# Antibody variants against a STAS/SEC14 domain-containing protein

The target was a STAS/SEC14 domain-containing protein from Rhodobacterales.

Target sequence: MPCRYTLHPDIGILHCRFSGHLHLDDILGFVDRALRDPGHRDGTNILADARALTRLDIDGPAQRRLSDRLVALERWRGMPRSCAIIAAGEPVWSLVGSIVATTSLESPVVFDRFRNPSGALAFVGLNPRLHSDRFGYLPVP

Starting antibody Fv, numbered sequentially along each chain: VH: QVQLVQSGAEVKKPGASVKVSCKAFGYNFLRDVIHWVRQAPGQGLEWVGWILPIKGFTRYAQKFQGRVTMTRDTSISTAYMELSRLRSDDTAVYYCARQNIFSKEGLDSWGQGTMVTVSS VL: DIQMTQSPSSVSASVGDRVTIACQASQYIYNKLNWYQQRPGKAPQLLIYKASNLRSGVPSRFSGSGSGTDFTLTINSLQPEDFATYYCQQSNSLPWTFGGGTKLEIK

Here is the predicted structure of the unmutated complex.
């Protein structure tokens, strides 16, 4: 399952997991489903874990198309929100950084990327000490 | 430590405009949402809209669409709300209030309020 | 828009009493319900967020409960400084909407 999500409405989180080999159409289809899910309430923060990605086939034009789609889908939402993206290393780290930079120019979503879950959890309004278990992440001291 | 300080009371005639300021202290102004909420004398609270200062994105309640403009000056950590074509039923105390978009902990800091009186 | 129905509209109670204020949403709002206290002539102050979480510095005699559509603010052992108007507010969807308020009078 290369793209999966779980809604956590009680804590206002959309938890996304990306794995394996992805290309643009996989991500566009997933984004459309997740952002249009009726349980995806306004103001839901996004916790995206991309550490299991082995390959992301997205060139410059594809990155622009993804950013444009994210901006377009966000226009129908009323609340700004945060999106934390966890990525382990290159090339995914730099690709995520590029998409975040481009998308941030035109989106009210406040994006950042992280190498580990604890920073990402805080960025989406959670306490890493209390909420790491919920997502299967290692507890913090 | 978080503090929101608003501009002083205004008296306006119908048809005029008013611009209320809200200066922020003690937090990262760019990344938290500023909401505007009003309260007519003796009445409850009514949401007007929000601004996200980092890029100036806004949303307004439909009731105010076309008459309200929210802006900010990031260099002085100040948000503004301008309401045009004032009517007597716009007489209210106007509050700015902060929402942390990360924790979603409600409107956790409020300005002192700005009384706007619209009279003929 | 989500309508927030608050009851009672006013209540008189004695120091030391327990007071319960109800708030009902017209749609499911999970736990996205906040409670505010407004003393006369002052800005509202956040008491409780996400239905049941007490804001730092708020006395433990205040508590919130409920989820979905039915929510309750409880004040145990009422104190003179609790004279105020209380508002519930949903943060599930825009426009954010407030209950009509409950005026608490203490004798």

All structures and effects on binding described here were predicted by computation, and none was measured.

Step 1. Heavy Trp50Leu was computed to be negative for binding compared with the starting design. In CDR-H2, the tryptophan had lain against target Gly78, Met79 and Pro80 and hydrogen-bonded to the Gly78 backbone. The leucine variant could not be placed with confidence, so its contacts were unknown. Leucine has neither a broad ring nor a side-chain hydrogen-bond donor, which probably accounted for the loss. The starting design remained the current lead.

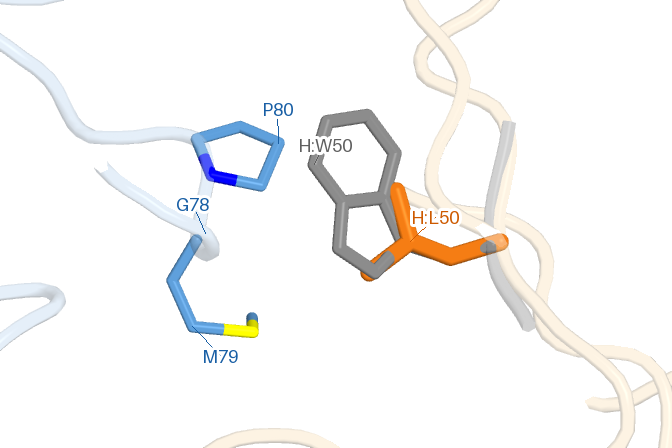
Heavy Trp50Leu, with the old side chain in gray, the new one in orange, and target Gly78, Met79 and Pro80 in blue. The close-ups each come from a single predicted structure, whose polar contacts are dashed; the text follows the consensus of the predictions, so the two can differ.

Step 2. The heavy Phe102Leu/light Asn92Leu variant, set against the current lead, was a weaker predicted binder. Heavy Phe102 in CDR-H3 had rested on target Ser82 and Phe123, with its backbone hydrogen-bonded to target Asn45 and Gly125. Leucine kept only the Phe123 contact, and heavy Lys104 lost its bond to the target Pro80 backbone. On the light chain, Leu92 settled against target Arg41 and Tyr30 reached target Asp10. The CDR-H3 losses may have outweighed these gains, but neither change was tested alone, and both were dropped.

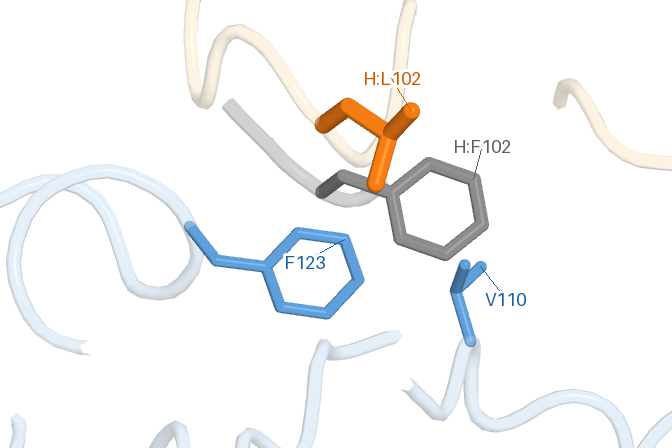
Heavy Phe102Leu beside target Val110 and Phe123, with the old binder laid onto the new pose.

Step 3. Ile54Leu on the heavy chain left predicted binding about level with the current lead. The isoleucine, in CDR-H2, had made no consistent contact, whereas leucine reached target Val110. This added hydrophobic contact apparently counted for little, and the change was not kept.

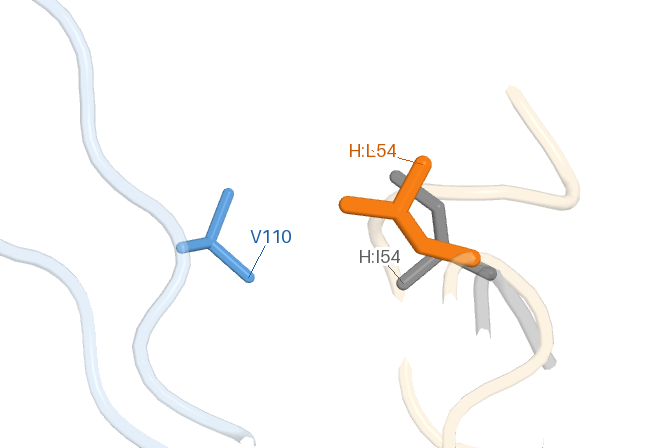
Heavy Ile54Leu with target Val110.

Step 4. Computed against the current lead, heavy Gln99Glu was strongly negative for binding. The CDR-H3 glutamine had only grazed target Met79, and the variant gave no reliable pose, so the contacts did not explain the size of the drop. One possibility is that a negative charge was costly to bury near the nonpolar methionine. Glutamine stayed.

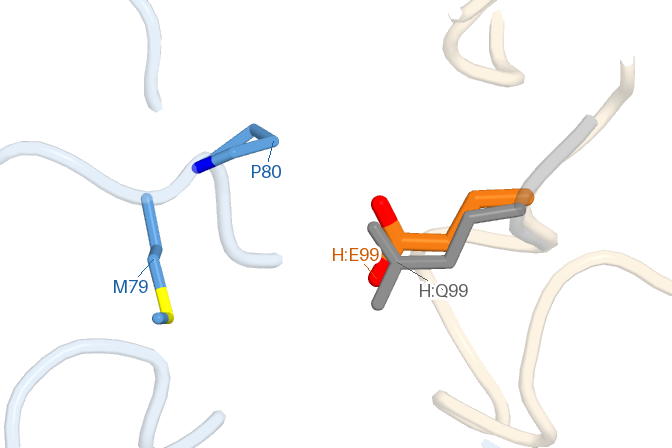
Heavy Gln99Glu with target Met79 and Pro80.

Step 5. The light Asn92Asp variant was predicted to be a much stronger binder than the current lead. The CDR-L3 asparagine had merely brushed target Arg41 and Asp42, while aspartate formed a salt bridge with Arg41. Light Lys32 also came up against that arginine, although both are positive. Aspartate is nearly the same size as asparagine, so its charge was the likely benefit, pairing with the arginine and perhaps easing the lysine's approach. This variant became the current lead.

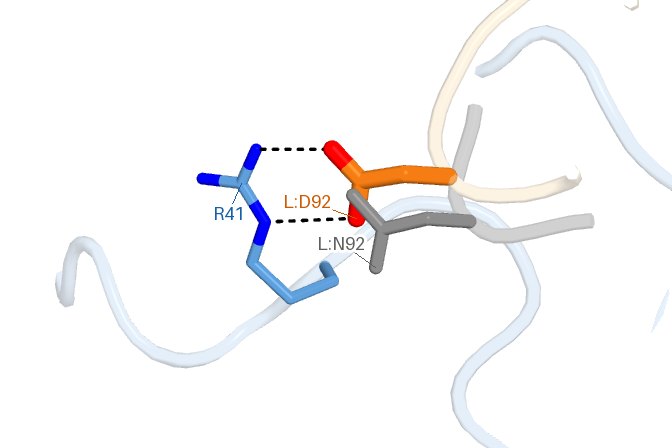
Light Asn92Asp with target Arg41.

Step 6. With Lys50Ile on the light chain, modelled binding was essentially flat against the current lead. The CDR-L2 lysine had skimmed target Asp10 and Ile11, and isoleucine made only faint contact with Asp10. Elsewhere, the backbones of heavy Ile101 and Phe102 gained hydrogen bonds to target Asn45 and Gly125, respectively, while heavy Lys104 lost one to target Pro80. Light position 50 seemed peripheral, and the change was left behind.

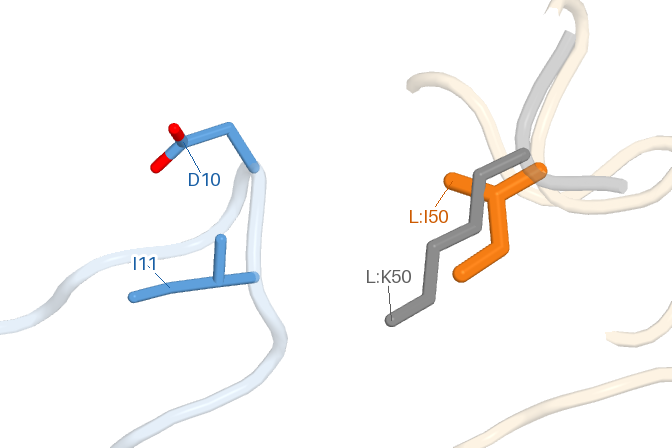
Light Lys50Ile with target Asp10 and Ile11.

Step 7. Heavy Ser103Thr came out positive for computed binding relative to the current lead. Serine at this CDR-H3 position had hardly reached target Gly125, but threonine sat against it. Threonine keeps the hydroxyl and adds a methyl group, which plausibly filled a small gap beside a residue with no side chain. The change joined light Asp92 in the current lead.

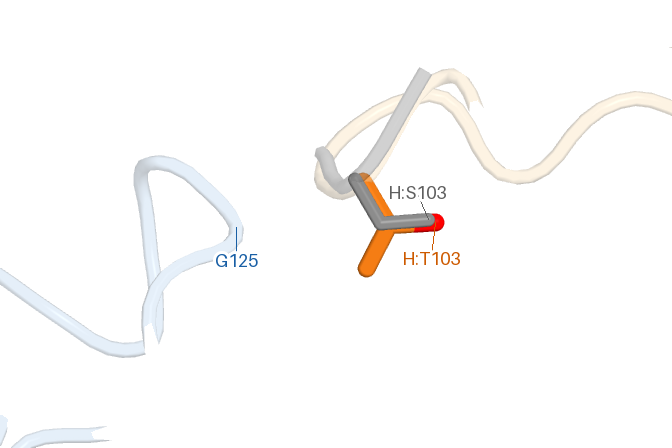
Heavy Ser103Thr with target Gly125.

Step 8. Set against the current lead, the light Asp92Ile variant was a far weaker predicted binder. The salt bridge to target Arg41 disappeared, leaving isoleucine in glancing contact with target Asp42 and Met79. Light Lys32 also parted from Arg41, and heavy His35 from Met79, although heavy Lys55 gained contact with target Ser104. A nonpolar side chain apparently could not stand in for the charge pair, and aspartate was retained.

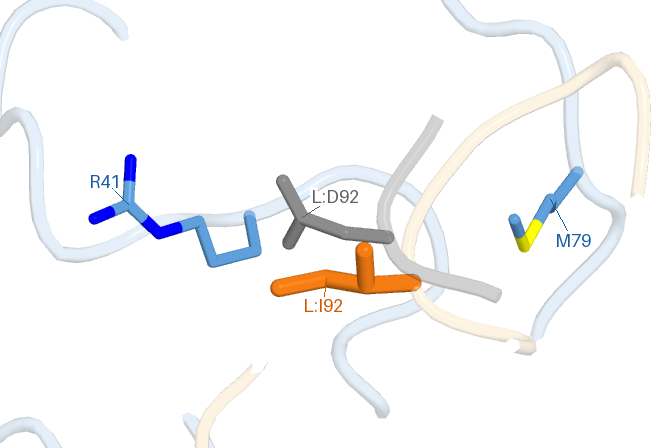
Light Asp92Ile with target Arg41 and Met79.

Step 9. Heavy Asn28Ser/light Asp92Leu sent predicted binding sharply down from the current lead. Heavy position 28, in CDR-H1, had no lasting target contact with either residue. Light Leu92 gave up the salt bridge and only brushed target Arg41 and Asp42. Light Lys32 again left Arg41, and heavy Lys104 lost its bond to target Pro80. The resemblance to step 8 pointed to the missing aspartate, though an effect of the serine could not be excluded. Neither change was kept.

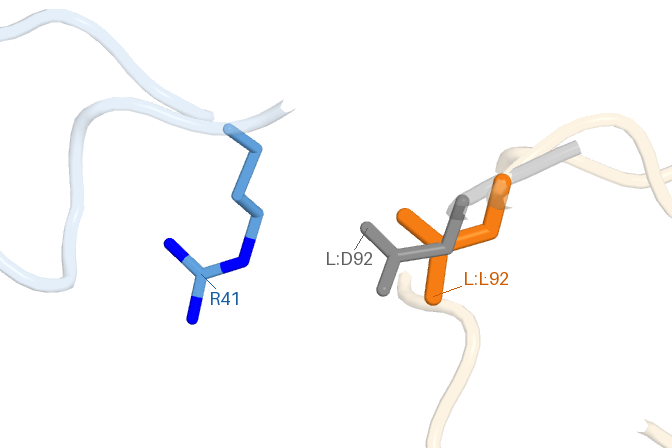
Light Asp92Leu with target Arg41.

Step 10. Heavy Val33Trp/Ile101Leu was computed to be strongly negative for binding versus the current lead. In CDR-H1, tryptophan kept valine's contact with target Pro80 and added target Arg81, while heavy Leu101 held target Val110 but lost Pro80. Heavy Arg59 gained contact with target Gly78, yet heavy His35 and Trp50 both came off target Met79, and heavy Leu52 came off target Pro108. The bulky tryptophan may have wedged this patch apart, although it was not tested alone. The pair was discarded.

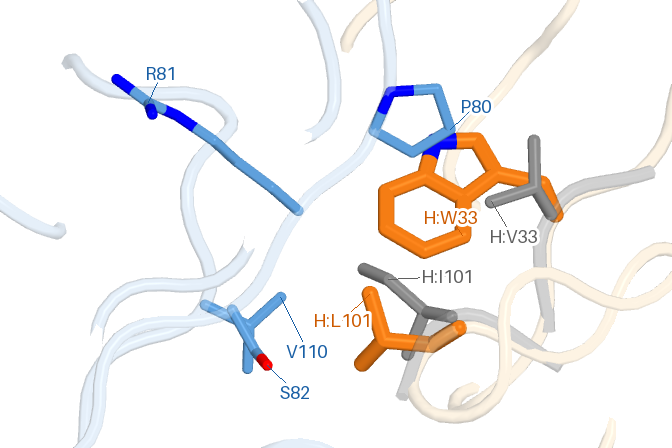
Heavy Val33Trp/Ile101Leu with target Pro80, Arg81, Ser82 and Val110.

Step 11. The heavy Phe102Trp variant was modelled as a much weaker binder than the current lead. Tryptophan preserved the contacts with target Asn45, Ser82 and Phe123, reached target Val124, and added a hydrogen bond to the Phe123 backbone. The only loss was the bond from light Lys32 to the target Asp42 backbone, so the contacts did not readily explain the result. The larger ring may have strained the fit, and phenylalanine stayed.

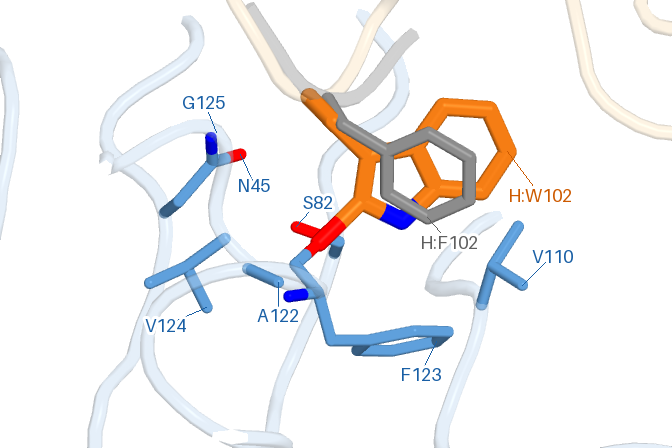
Heavy Phe102Trp with target residues including Asn45, Ser82, Phe123 and Val124.

Step 12. Asp32Ser/Ile101Leu on the heavy chain moved predicted binding up from the current lead. Neither aspartate nor serine at this CDR-H1 position engaged the target steadily, and leucine touched target Pro80 and Val110 just as isoleucine had. Heavy Lys55 gained a contact with Val110, but the benefit could not be assigned to either change. The result did suggest that tryptophan had been the main problem in step 10. Both changes entered the current lead.

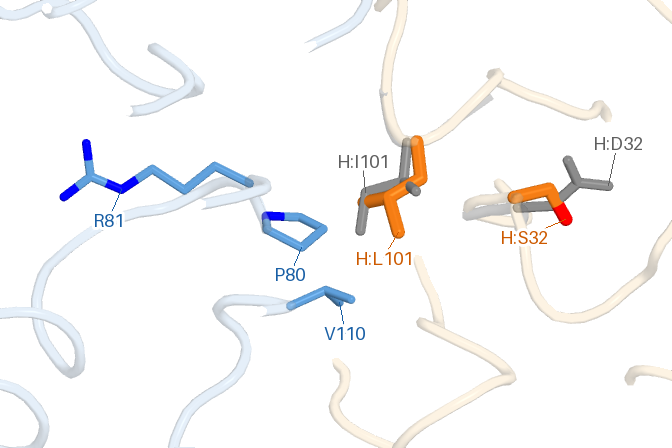
Heavy Asp32Ser/Ile101Leu with target Pro80, Arg81 and Val110.

Step 13. Compared with the current lead, heavy Phe102Glu was negative for computed binding. The backbone hydrogen bond to target Asn45 survived, but the packing against target Ser82 and Phe123 vanished, as did a bond from light Asn31 to the target Asp10 backbone. A charged, flexible side chain was presumably a poor substitute for a ring on this surface. The change was dropped.

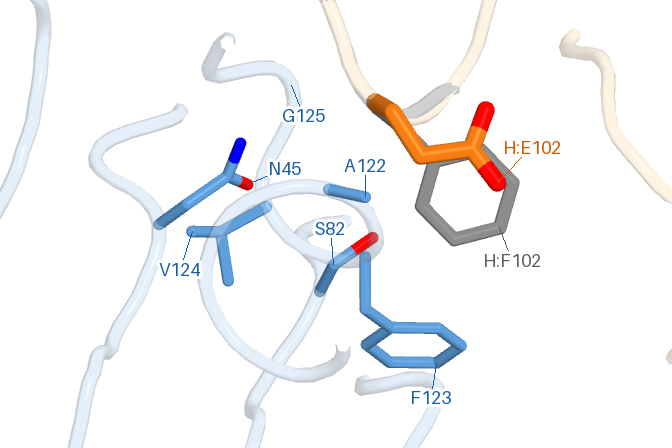
Heavy Phe102Glu with target residues including Asn45, Ser82 and Phe123.

Step 14. The light Lys32Glu variant was a weaker predicted binder than the current lead. Despite their like charges, the CDR-L1 lysine had lain against target Arg41 while hydrogen-bonding to the target Asp42 backbone. Glutamate offered the opposite charge but made no stable contact, and light Asn31 lost its bond to target Asp10. Lysine's reach and ability to donate a hydrogen bond seemed to matter more than the repulsion, so it stayed.

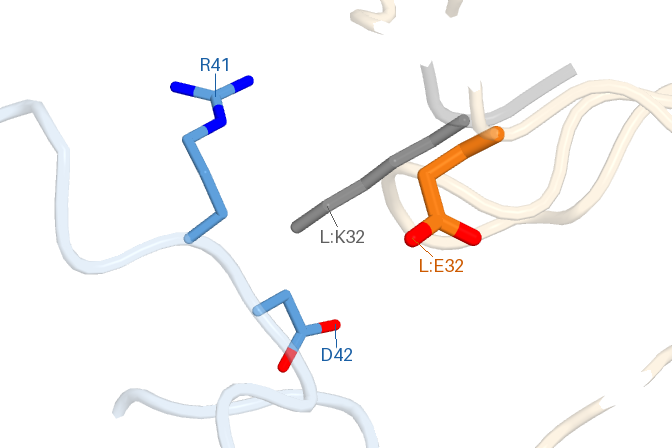
Light Lys32Glu with target Arg41 and Asp42.

The best design overall came from step 12. It carried heavy Asp32Ser/Ile101Leu/Ser103Thr and light Asn92Asp, and was predicted to bind far better than the start, with a confidently modelled interface.

Final sequence: VH: QVQLVQSGAEVKKPGASVKVSCKAFGYNFLRSVIHWVRQAPGQGLEWVGWILPIKGFTRYAQKFQGRVTMTRDTSISTAYMELSRLRSDDTAVYYCARQNLFTKEGLDSWGQGTMVTVSS VL: DIQMTQSPSSVSASVGDRVTIACQASQYIYNKLNWYQQRPGKAPQLLIYKASNLRSGVPSRFSGSGSGTDFTLTINSLQPEDFATYYCQQSDSLPWTFGGGTKLEIK

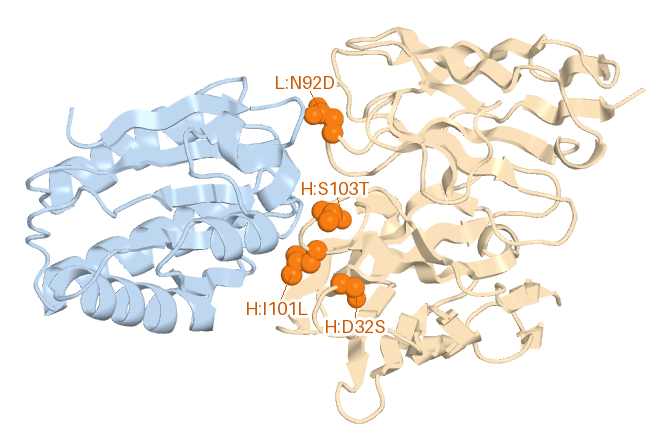
The whole final complex, with the target in pale blue, the binder in pale orange, and side chains that differ from the start as orange spheres.

Against this target, the predictions favored aspartate at light 92 to pair with target Arg41, with lysine kept at light 32. They favored tryptophan at heavy 50 over the target's Gly78 to Pro80 loop, which heavy Val33 and His35 and light Leu94 and Trp96 also covered. In CDR-H3, they favored an aliphatic residue at heavy 101 against target Pro80 and Val110, phenylalanine at heavy 102 against target Ser82 and Phe123, and threonine at heavy 103 beside target Gly125. Serine at heavy 32 was supported only in company with heavy Leu101.

The predictions argued against nonpolar replacements for light Asp92, leucine at heavy 50, and glutamate at heavy 99, heavy 102 or light 32. They also disfavored the bulk of tryptophan at heavy 102 and probably at heavy 33, even though it reached more of the target at both positions.